# Reshaping a nanobody against a Corynebacterium YbjN domain protein

Target, a YbjN domain-containing protein from Corynebacterium: MPELNAVTYARVKDALASVDVELEDIDFPDVGHARLNNIDTFIAVLDNQSVIVRAEYPLESLEGPWFAACNHFNARLHGVKAVVATSGDTHGLRTESEFPVSAYMSDAQLQESLEIRIDLVLAGMKALQDLGKK

Starting nanobody (VHH): QVQLQESGGGLVQPGGSLRLSCAASGTWVGLPNAGWYRQAPGKERELVASIFFDVYTSYAESVEGRFTISRDNVKNTLYLQMNSLKPEDTAMYYCRDFISKSWGQGTQVTVSS

Computed backbone of the complex, before any changes:
């Protein structure tokens, strides 16, 4: 039976490197960044609790049905959420997925969970962008 | 292009307080993932406090319990509340956006009796 170990940021980096995703460390503990398909993607390991996968994409304006697109997205998809986020006069789209790690994981479980969540947030972001342009 | 402007530095006596501000423009991805650094004369620039995903914070051991990083999403502004200031806190303070890797121009804090 595969051995279950604590999920650390180092194990997350190793799992992603094996599929040619290189996280760049930022000046915050246990958080990495990569730009995937021209989308800013973040992976955060919250000590012994969860891994968060978040994608963010800037909006030039709030013109368009972005809030309705997010609501439609959230009503239909599982395991990922979408929001319009605002900071000052700037705006962006955010898709996010999280999985618990307190029960430990094998290397295979960790890799599969990361790949699934990254796919969800990136494909979700693309779908959200397409919905908002209508 | 992220543009950052620090303010709020000055001369203060030991035990005093200051609040630094860093106003950002250019992208919303930046300041939710940002930090404050300081550089004393003759020393390397060091991370003092950081914030990630707008809510998770981390502090250098030398300032923990005395400094508080926070952010105002409406103003797109990062803050550093500095209490119980010591002469060792004297430095030029910079904010940095972790994604664009942009720096501000800095604001001087001087703690002197």
């Amino acid at each position: 039976m595969p051995e279950l170990n604590a999920v650390t940021y180092a194990r997350v980096k190793d799992a992603l490197a094996s599929v040619d995703v290189e996280l760049e460390d930022i000046d915050f503990p246990d958080v990495g960044h990569a730009r995937l398909n021209n989308i800013d993607t973040f992976i955060a390991v919250l000590d012994n609790q969860s891994v968060i996968v978040r994608a963010e994409y800037p909006l030039e304006s709030l013109e368009g049905p972005w809030f309705a697109a997010c609501n439609h997205f959230n009503a239909r998809l599982h395991g990922v959420k979408a929001v319009v986020a605002t900071s000052g006069d700037t705006h962006g789209l955010r898709t996010e997925s999280e999985f618990p790690v307190s029960a430990y994981m094998s290397d295979a479980q960790l890799q599969e969970s990361l790949e699934i969540r990254i796919d969800l947030v990136l494909a979700g972001m693309k779908a959200l962008q397409d919905l908002g342009k209508k | 292009q992220v543009q950052l402007q620090e303010s709020g530095g000055g001369l203060v006596q030991p035990g005093g307080s200051l609040r630094l501000s860093c106003a950002a423009s250019g992208t919303w991805v930046g300041l939710p993932n940002a930090g404050w650094y300081r550089q004393a004369p003759g020393k390397e620039r060091e991370l003092v406090a950081s914030i990630f995903f707008d809510v998770y914070t981390s502090y250098a051991e030398s300032v923990e319990g005395r400094f508080t990083i926070s952010r105002d999403n409406v103003k797109n502004t990062l803050y550093l509340q500095m209490n119980s200031l010591k002469p060792e806190d004297t430095a030029m303070y910079y904010c940095r956006d972790f994604i664009s890797k942009s720096w501000g121009q800095g604001t001087q804090v001087t703690v002197s009796s």

All structures and binding effects here were computed, not measured. Numbering runs sequentially along each chain rather than following an antibody scheme.

The site spanned several target strands and neighbouring loops. The binder's CDR2 lay against target Phe28 and a largely hydrophobic strand surface including Phe42, Leu46 and Ile52. CDR1 reached the region around target Ala85 to Gly92, while CDR3 and framework residues met the acidic Glu24 and Asp27. Each step altered the template, meaning the best design up to that point.

## 1. Trp28Phe + Thr57Ile

With Trp28Phe + Thr57Ile introduced, predicted affinity fell sharply. Binder Trp28, in CDR1, had rested against target Pro58, Ala85, Ser87, Thr90, His91 and Gly92, whereas Thr57 in CDR2 only grazed target Phe28. The variant could not be placed reliably. Phenylalanine's smaller ring may have covered too little of that patch, though either change could have been responsible.

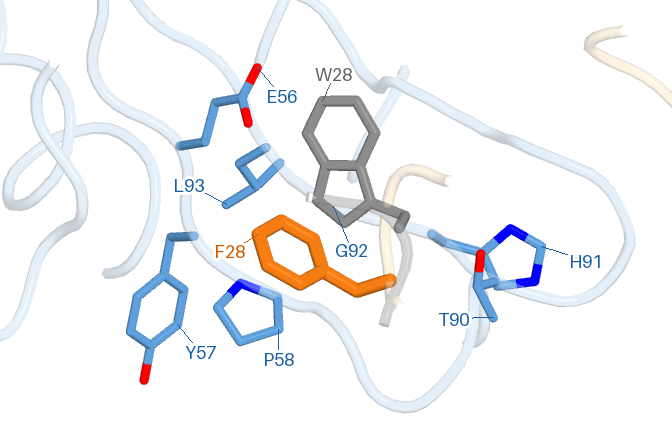
Trp28Phe near target Pro58, Thr90 and His91, with the old side chain gray, the new one orange and target residues blue. Throughout, dashed lines are the polar contacts of just the one model drawn; the description keeps to bonds found in a majority of the models.

## 2. Val29Leu + Phe52Trp

Against the template, Val29Leu + Phe52Trp was predicted to make a much poorer binder. Binder Val29 in CDR1 had been peripheral, but Phe52 in CDR2 nestled among target Ile26, Phe28, Val31 and Phe42. No dependable binding mode emerged, so crowding by the larger tryptophan is only a possibility.

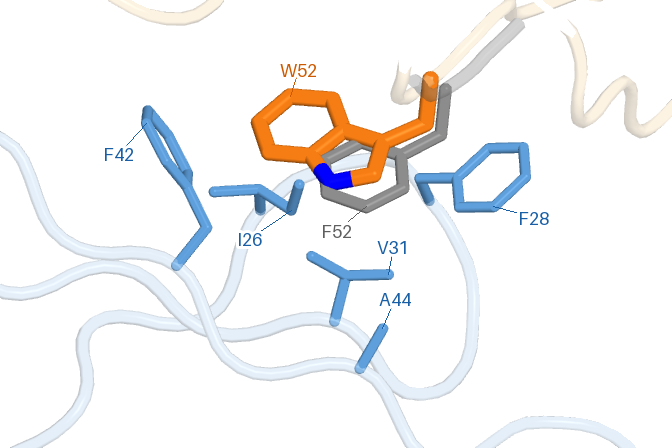
Phe52Trp among target Ile26, Phe28, Val31 and Phe42.

## 3. Trp28His + Tyr56Leu

The Trp28His + Tyr56Leu variant probably bound far worse, according to the prediction. Binder Tyr56 in CDR2 had leaned on target Phe28 and Leu46. The variant's position was uncertain, but shrinking two aromatic side chains at once plausibly left less surface to bury.

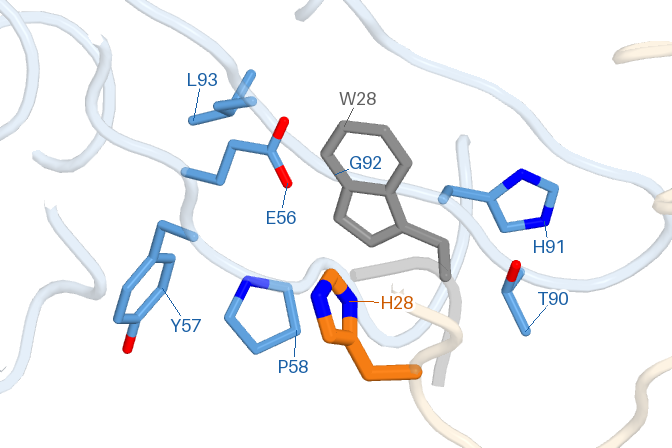
Trp28His beside target Pro58, Thr90, His91 and Gly92.

## 4. Thr27Ser + Trp28His

With Thr27Ser + Trp28His in place, computed affinity fell, though less steeply than in step 3. Binder Thr27 in CDR1 had only brushed target Thr90. Again the complex was unresolved. The change shared by both steps suggested that a small, polar histidine was a poor substitute for tryptophan's broad face.

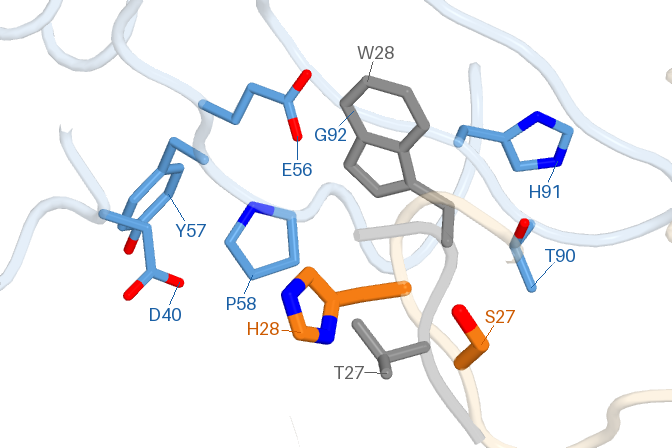
Thr27Ser and Trp28His near target Pro58, Thr90 and His91.

## 5. Ser50Thr + Ser58Pro

Ser50Thr + Ser58Pro was predicted to leave the binder far weaker than the template. In CDR2, Ser50 had hydrogen-bonded to the backbone of target Asp27, and Ser58 had touched target Phe28 and Pro29. Threonine adds a methyl group beside the hydroxyl, and proline constrains the backbone. Either might have disturbed this close approach, but there was no trustworthy model to check.

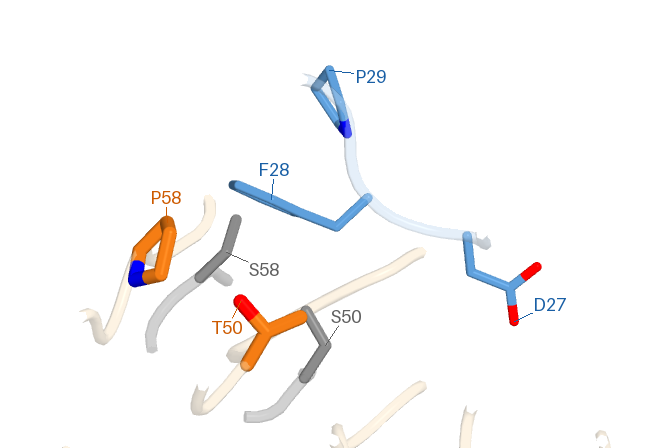
Ser50Thr and Ser58Pro alongside target Asp27, Phe28 and Pro29.

## 6. Ser50Asn + Phe53Tyr

The Ser50Asn + Phe53Tyr variant was expected to bind much less well. Binder Phe53 in CDR2 had sat against target Phe42, Ile52 and Arg54. Tyrosine's hydroxyl can be costly to bury, and asparagine may not have reproduced Ser50's hydrogen bond. With the variant's placement unclear, both remained conjectures.

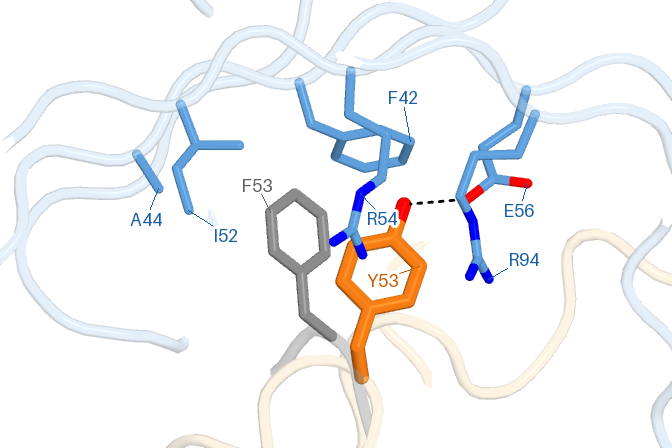
Phe53Tyr next to target Phe42, Ile52 and Arg54.

## 7. Phe52Val + Tyr56Trp

With Phe52Val + Tyr56Trp introduced, predicted affinity held about steady. Binder Val52 kept target Phe28 but gave up Ile26, Val31 and Phe42. Binder Trp56 retained target Phe28 and Leu46 and extended to Ala44 and Ile52, while binder Phe53 also gained target Ala44. The larger ring may have compensated for the smaller neighbour. The starting design remained the template.

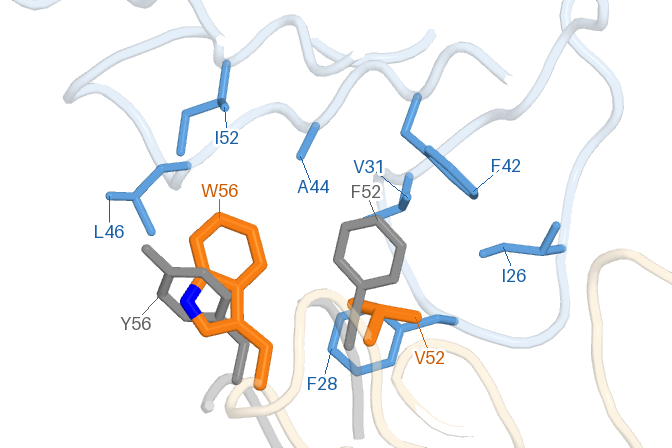
Phe52Val and Tyr56Trp against target Phe28, Phe42, Ala44, Leu46 and Ile52.

## 8. Trp28Asp + Thr57Phe

Relative to the template, Trp28Asp + Thr57Phe gave a far poorer predicted binder, with no settled orientation on the target. Aspartate offered a short, charged side chain where tryptophan had supplied a wide ring. That was a plausible cause, although the added bulk at binder position 57 could also have mattered.

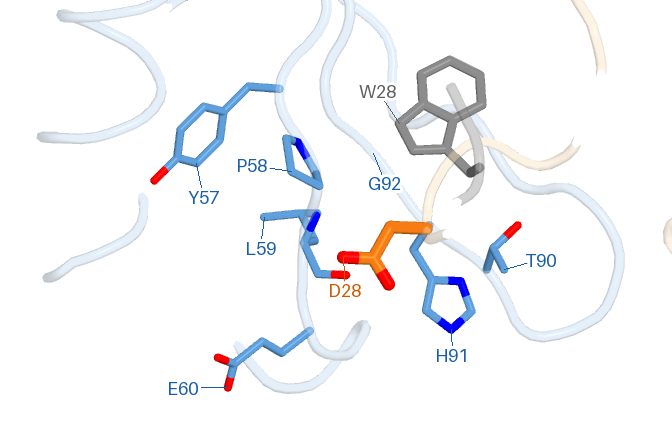
Trp28Asp near target Pro58, Glu60, Thr90 and His91.

## 9. Phe53Met + Ser58Asn

The Phe53Met + Ser58Asn variant probably bound far better, by the computation, and became the template. Binder Met53 kept target Ile52 and Arg54 but no longer reached Phe42. Binder Asn58 met target Phe28 and Pro29, as serine had. Elsewhere, framework Asn73 gained a hydrogen bond to the backbone of target Thr86.

Flexible methionine may have let the binder settle more comfortably than a rigid ring did. However, these modest contact shifts did not fully explain so large a gain, and neither change was tested alone.

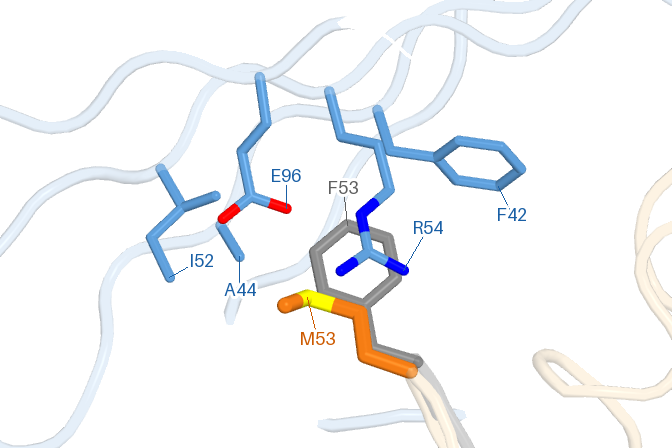
Phe53Met by target Phe42, Ile52 and Arg54.

## 10. Ile51Val + Tyr56Pro

With Ile51Val + Tyr56Pro introduced, modelled affinity dropped steeply below that of the new template. Binder Ile51 in CDR2 had made only slight contact with target Phe28. No reliable complex was obtained. Proline at position 56 removed the aromatic ring lying against target Phe28 and Leu46, and may also have distorted the loop.

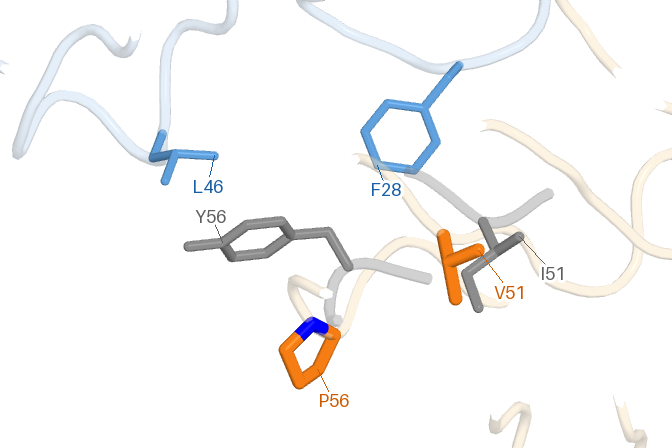
Ile51Val and Tyr56Pro near target Phe28 and Leu46.

## 11. Ile51Glu + Phe52Lys

Against the template, Ile51Glu + Phe52Lys was predicted to make a much weaker binder. Binder Phe52, which by now also touched target Ala44, had entirely nonpolar partners, where lysine's charge would be hard to accommodate. Ile51 typically points into a nanobody's own fold, so glutamate might have unsettled CDR2. The variant's contacts could not be determined.

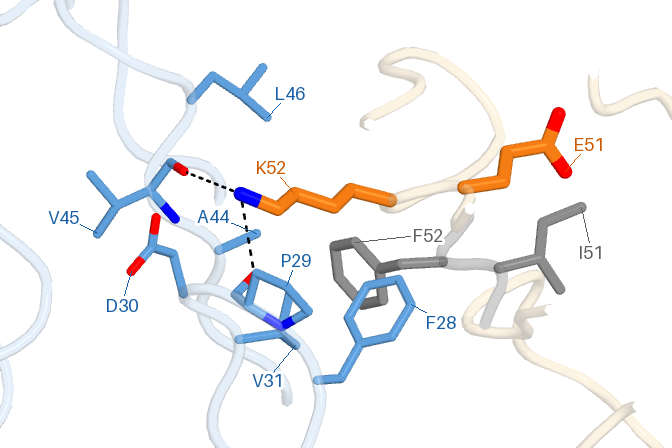
Ile51Glu and Phe52Lys near target Phe28, Val31, Ala44 and Leu46.

## 12. Tyr56Arg + Asn58Leu

The Tyr56Arg + Asn58Leu variant was expected to bind far worse, and its placement was doubtful. Arginine brought a charge to the spot facing target Phe28 and Leu46, while leucine replaced the polar amide beside target Phe28 and Pro29. Either could have been a poor fit.

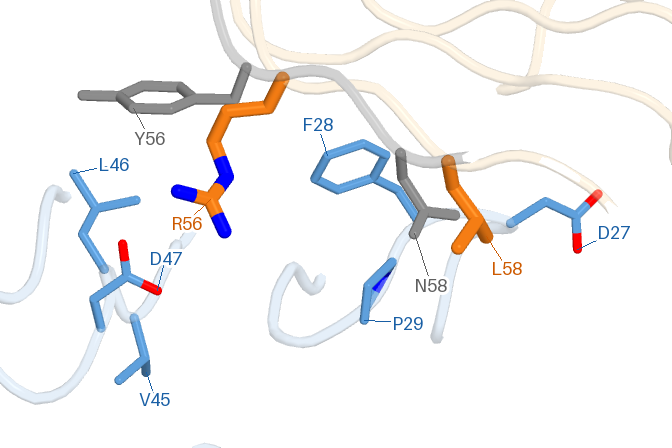
Tyr56Arg and Asn58Leu beside target Phe28, Pro29 and Leu46.

## 13. Phe52Arg + Tyr56Arg

With Phe52Arg + Tyr56Arg in place, predicted affinity fell heavily and no credible arrangement was found. Both binder rings that had met target Phe28 were now cations. Although the target carries several acidic residues, the immediate partners here were hydrophobic, which likely outweighed any general electrostatic attraction.

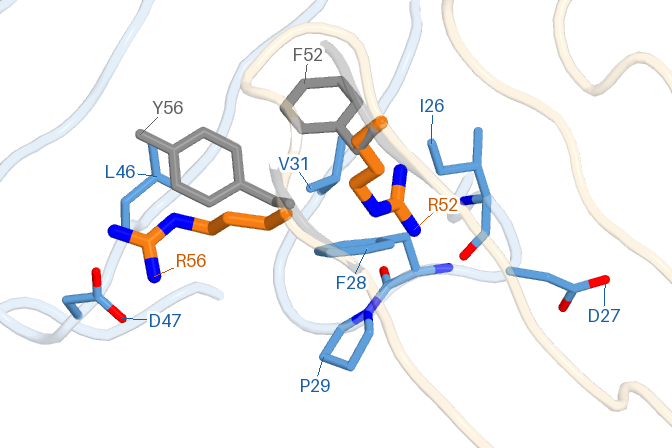
Phe52Arg and Tyr56Arg, with the variant laid onto the earlier design's pose, near target Ile26, Phe28, Val31 and Leu46.

## 14. Pro32Val + Ile99Leu

Compared with the template, Pro32Val + Ile99Leu was predicted to make a better binder, and both changes were carried forward. In CDR1, Pro32 had had no consistent target contact, and Val32 lightly touched target Glu56 and Arg94. In CDR3, Leu99 kept target Phe42 and exchanged His33 for Asp40. Binder Asn33 lost its contact with target Phe42.

Leucine branches farther from the backbone than isoleucine and may have suited this surface better. Removing proline might equally have relaxed CDR1.

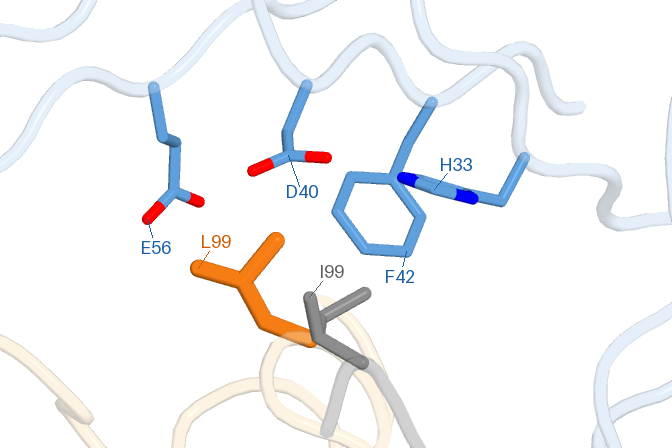
Ile99Leu among target His33, Asp40 and Phe42.

## 15. Trp28Ile + Leu31Glu

The Trp28Ile + Leu31Glu variant was computed to bind much worse. In this template, binder Trp28 also hydrogen-bonded to target Glu56. Isoleucine stayed against target Ala85, Thr86, Ser87, Thr90 and His91 but lost that bond, along with Pro58 and Gly92. Binder Leu31 in CDR1 had made no lasting contact; Glu31 formed a salt bridge with target Arg94 but sat close to the like-charged Glu56.

Binder Val32 and Asn33 gained contacts, while Phe52 lost target Phe42, Phe98 lost target Asp27, and Arg71 lost its hydrogen bond to target Ser87. The new salt bridge apparently could not offset the repulsion and these losses.

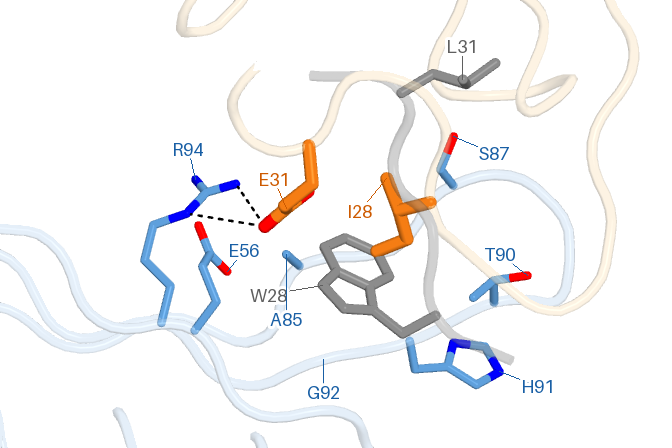
Trp28Ile and Leu31Glu, with the old binder laid onto the new pose, near target Glu56, Ser87, His91 and Arg94.

## 16. Val29Leu + Leu99Ile

With Val29Leu + Leu99Ile introduced, predicted affinity fell. Binder Val29 had only skimmed target Thr90, whereas Leu29 met target Ala85, Thr86, Ser87 and His91 and made a backbone hydrogen bond to Thr90. Restoring binder Ile99 kept target Phe42 but lost Asp40, and binder Asn33 regained target Phe42.

The added contacts did not explain the decline. It was consistent with a preference for leucine at position 99, but Leu29 may also have competed with Trp28 for the same patch.

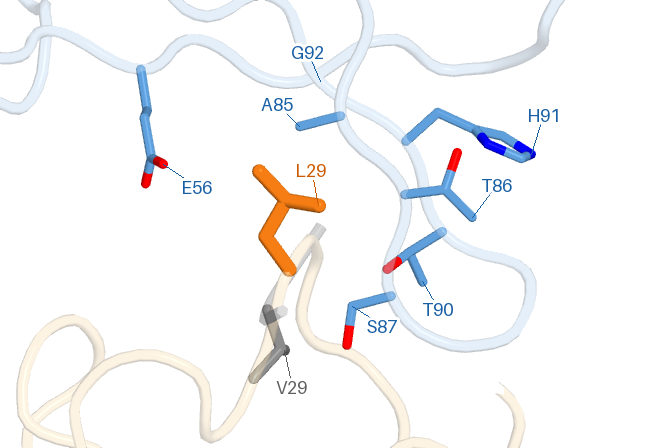
Val29Leu against target Ala85, Thr86, Ser87, Thr90 and His91.

## 17. Trp28Ile + Phe98Leu

Against the template, Trp28Ile + Phe98Leu was predicted to yield a far poorer binder. Of tryptophan's partners, binder Ile28 kept only target Pro58. In CDR3, Leu98 touched target Ile26 and Asp27 just as phenylalanine had. Binder Arg96 gained a salt bridge with target Asp27, and Leu99 reached target His33. The lost CDR1 contacts seemed the likelier cause, though the smaller side chain at position 98 may have contributed.

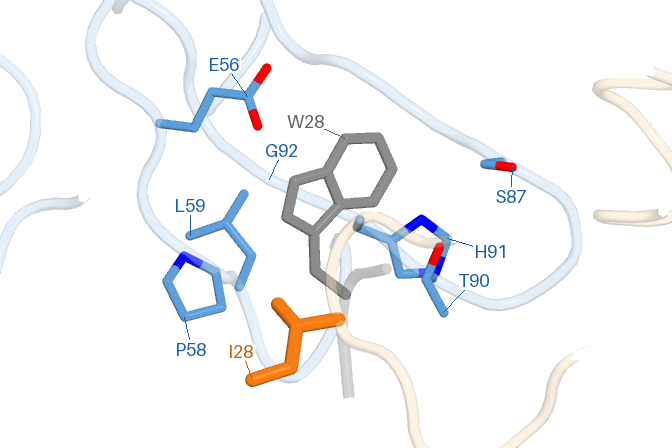
Trp28Ile near target Glu56, Pro58, Thr90 and His91.

## The final design

The best design came from step 14 and carried Pro32Val + Phe53Met + Ser58Asn + Ile99Leu. It was predicted to bind far better than the starting nanobody, with moderate confidence in the modelled interface.

Final sequence: QVQLQESGGGLVQPGGSLRLSCAASGTWVGLVNAGWYRQAPGKERELVASIFMDVYTNYAESVEGRFTISRDNVKNTLYLQMNSLKPEDTAMYYCRDFLSKSWGQGTQVTVSS

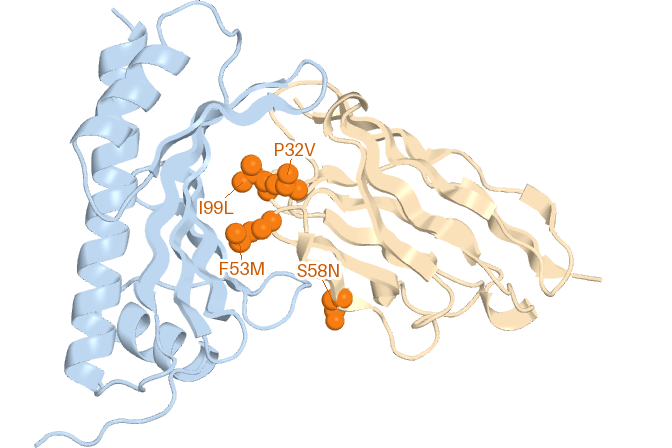
The whole final complex, with the target pale blue, the binder pale orange and side chains that differ from the start as orange spheres.

## What this target wants from a binder

The predictions favored tryptophan at binder position 28, spreading across the target from Pro58 to the Ala85–Gly92 region and hydrogen-bonding to Glu56. Every variant that replaced it fared worse, although each carried a second change.

Around target Phe28, they favored hydrophobic bulk at binder positions 52 and 56. Phenylalanine with tyrosine served, and valine with tryptophan did about as well in the starting background. Variants with charges at either position fared badly, as did those with proline at 56 or 58.

The favored pairs were Met53, against target Ile52 and Arg54, with Asn58, and Val32 with Leu99, the latter against target Asp40 and Phe42. Credit within each pair remained unresolved.

Polar contacts completed the modelled interface: binder Tyr37 and Ser50 with target Asp27, Lys101 with target Glu24, and Arg71, Asn73 and Asn76 with target Thr86 to Gly88. Overall, the predictions favored preserving these, keeping a small serine at position 50 and a hydrophobic residue at 98, and avoiding an acidic side chain beside target Glu56.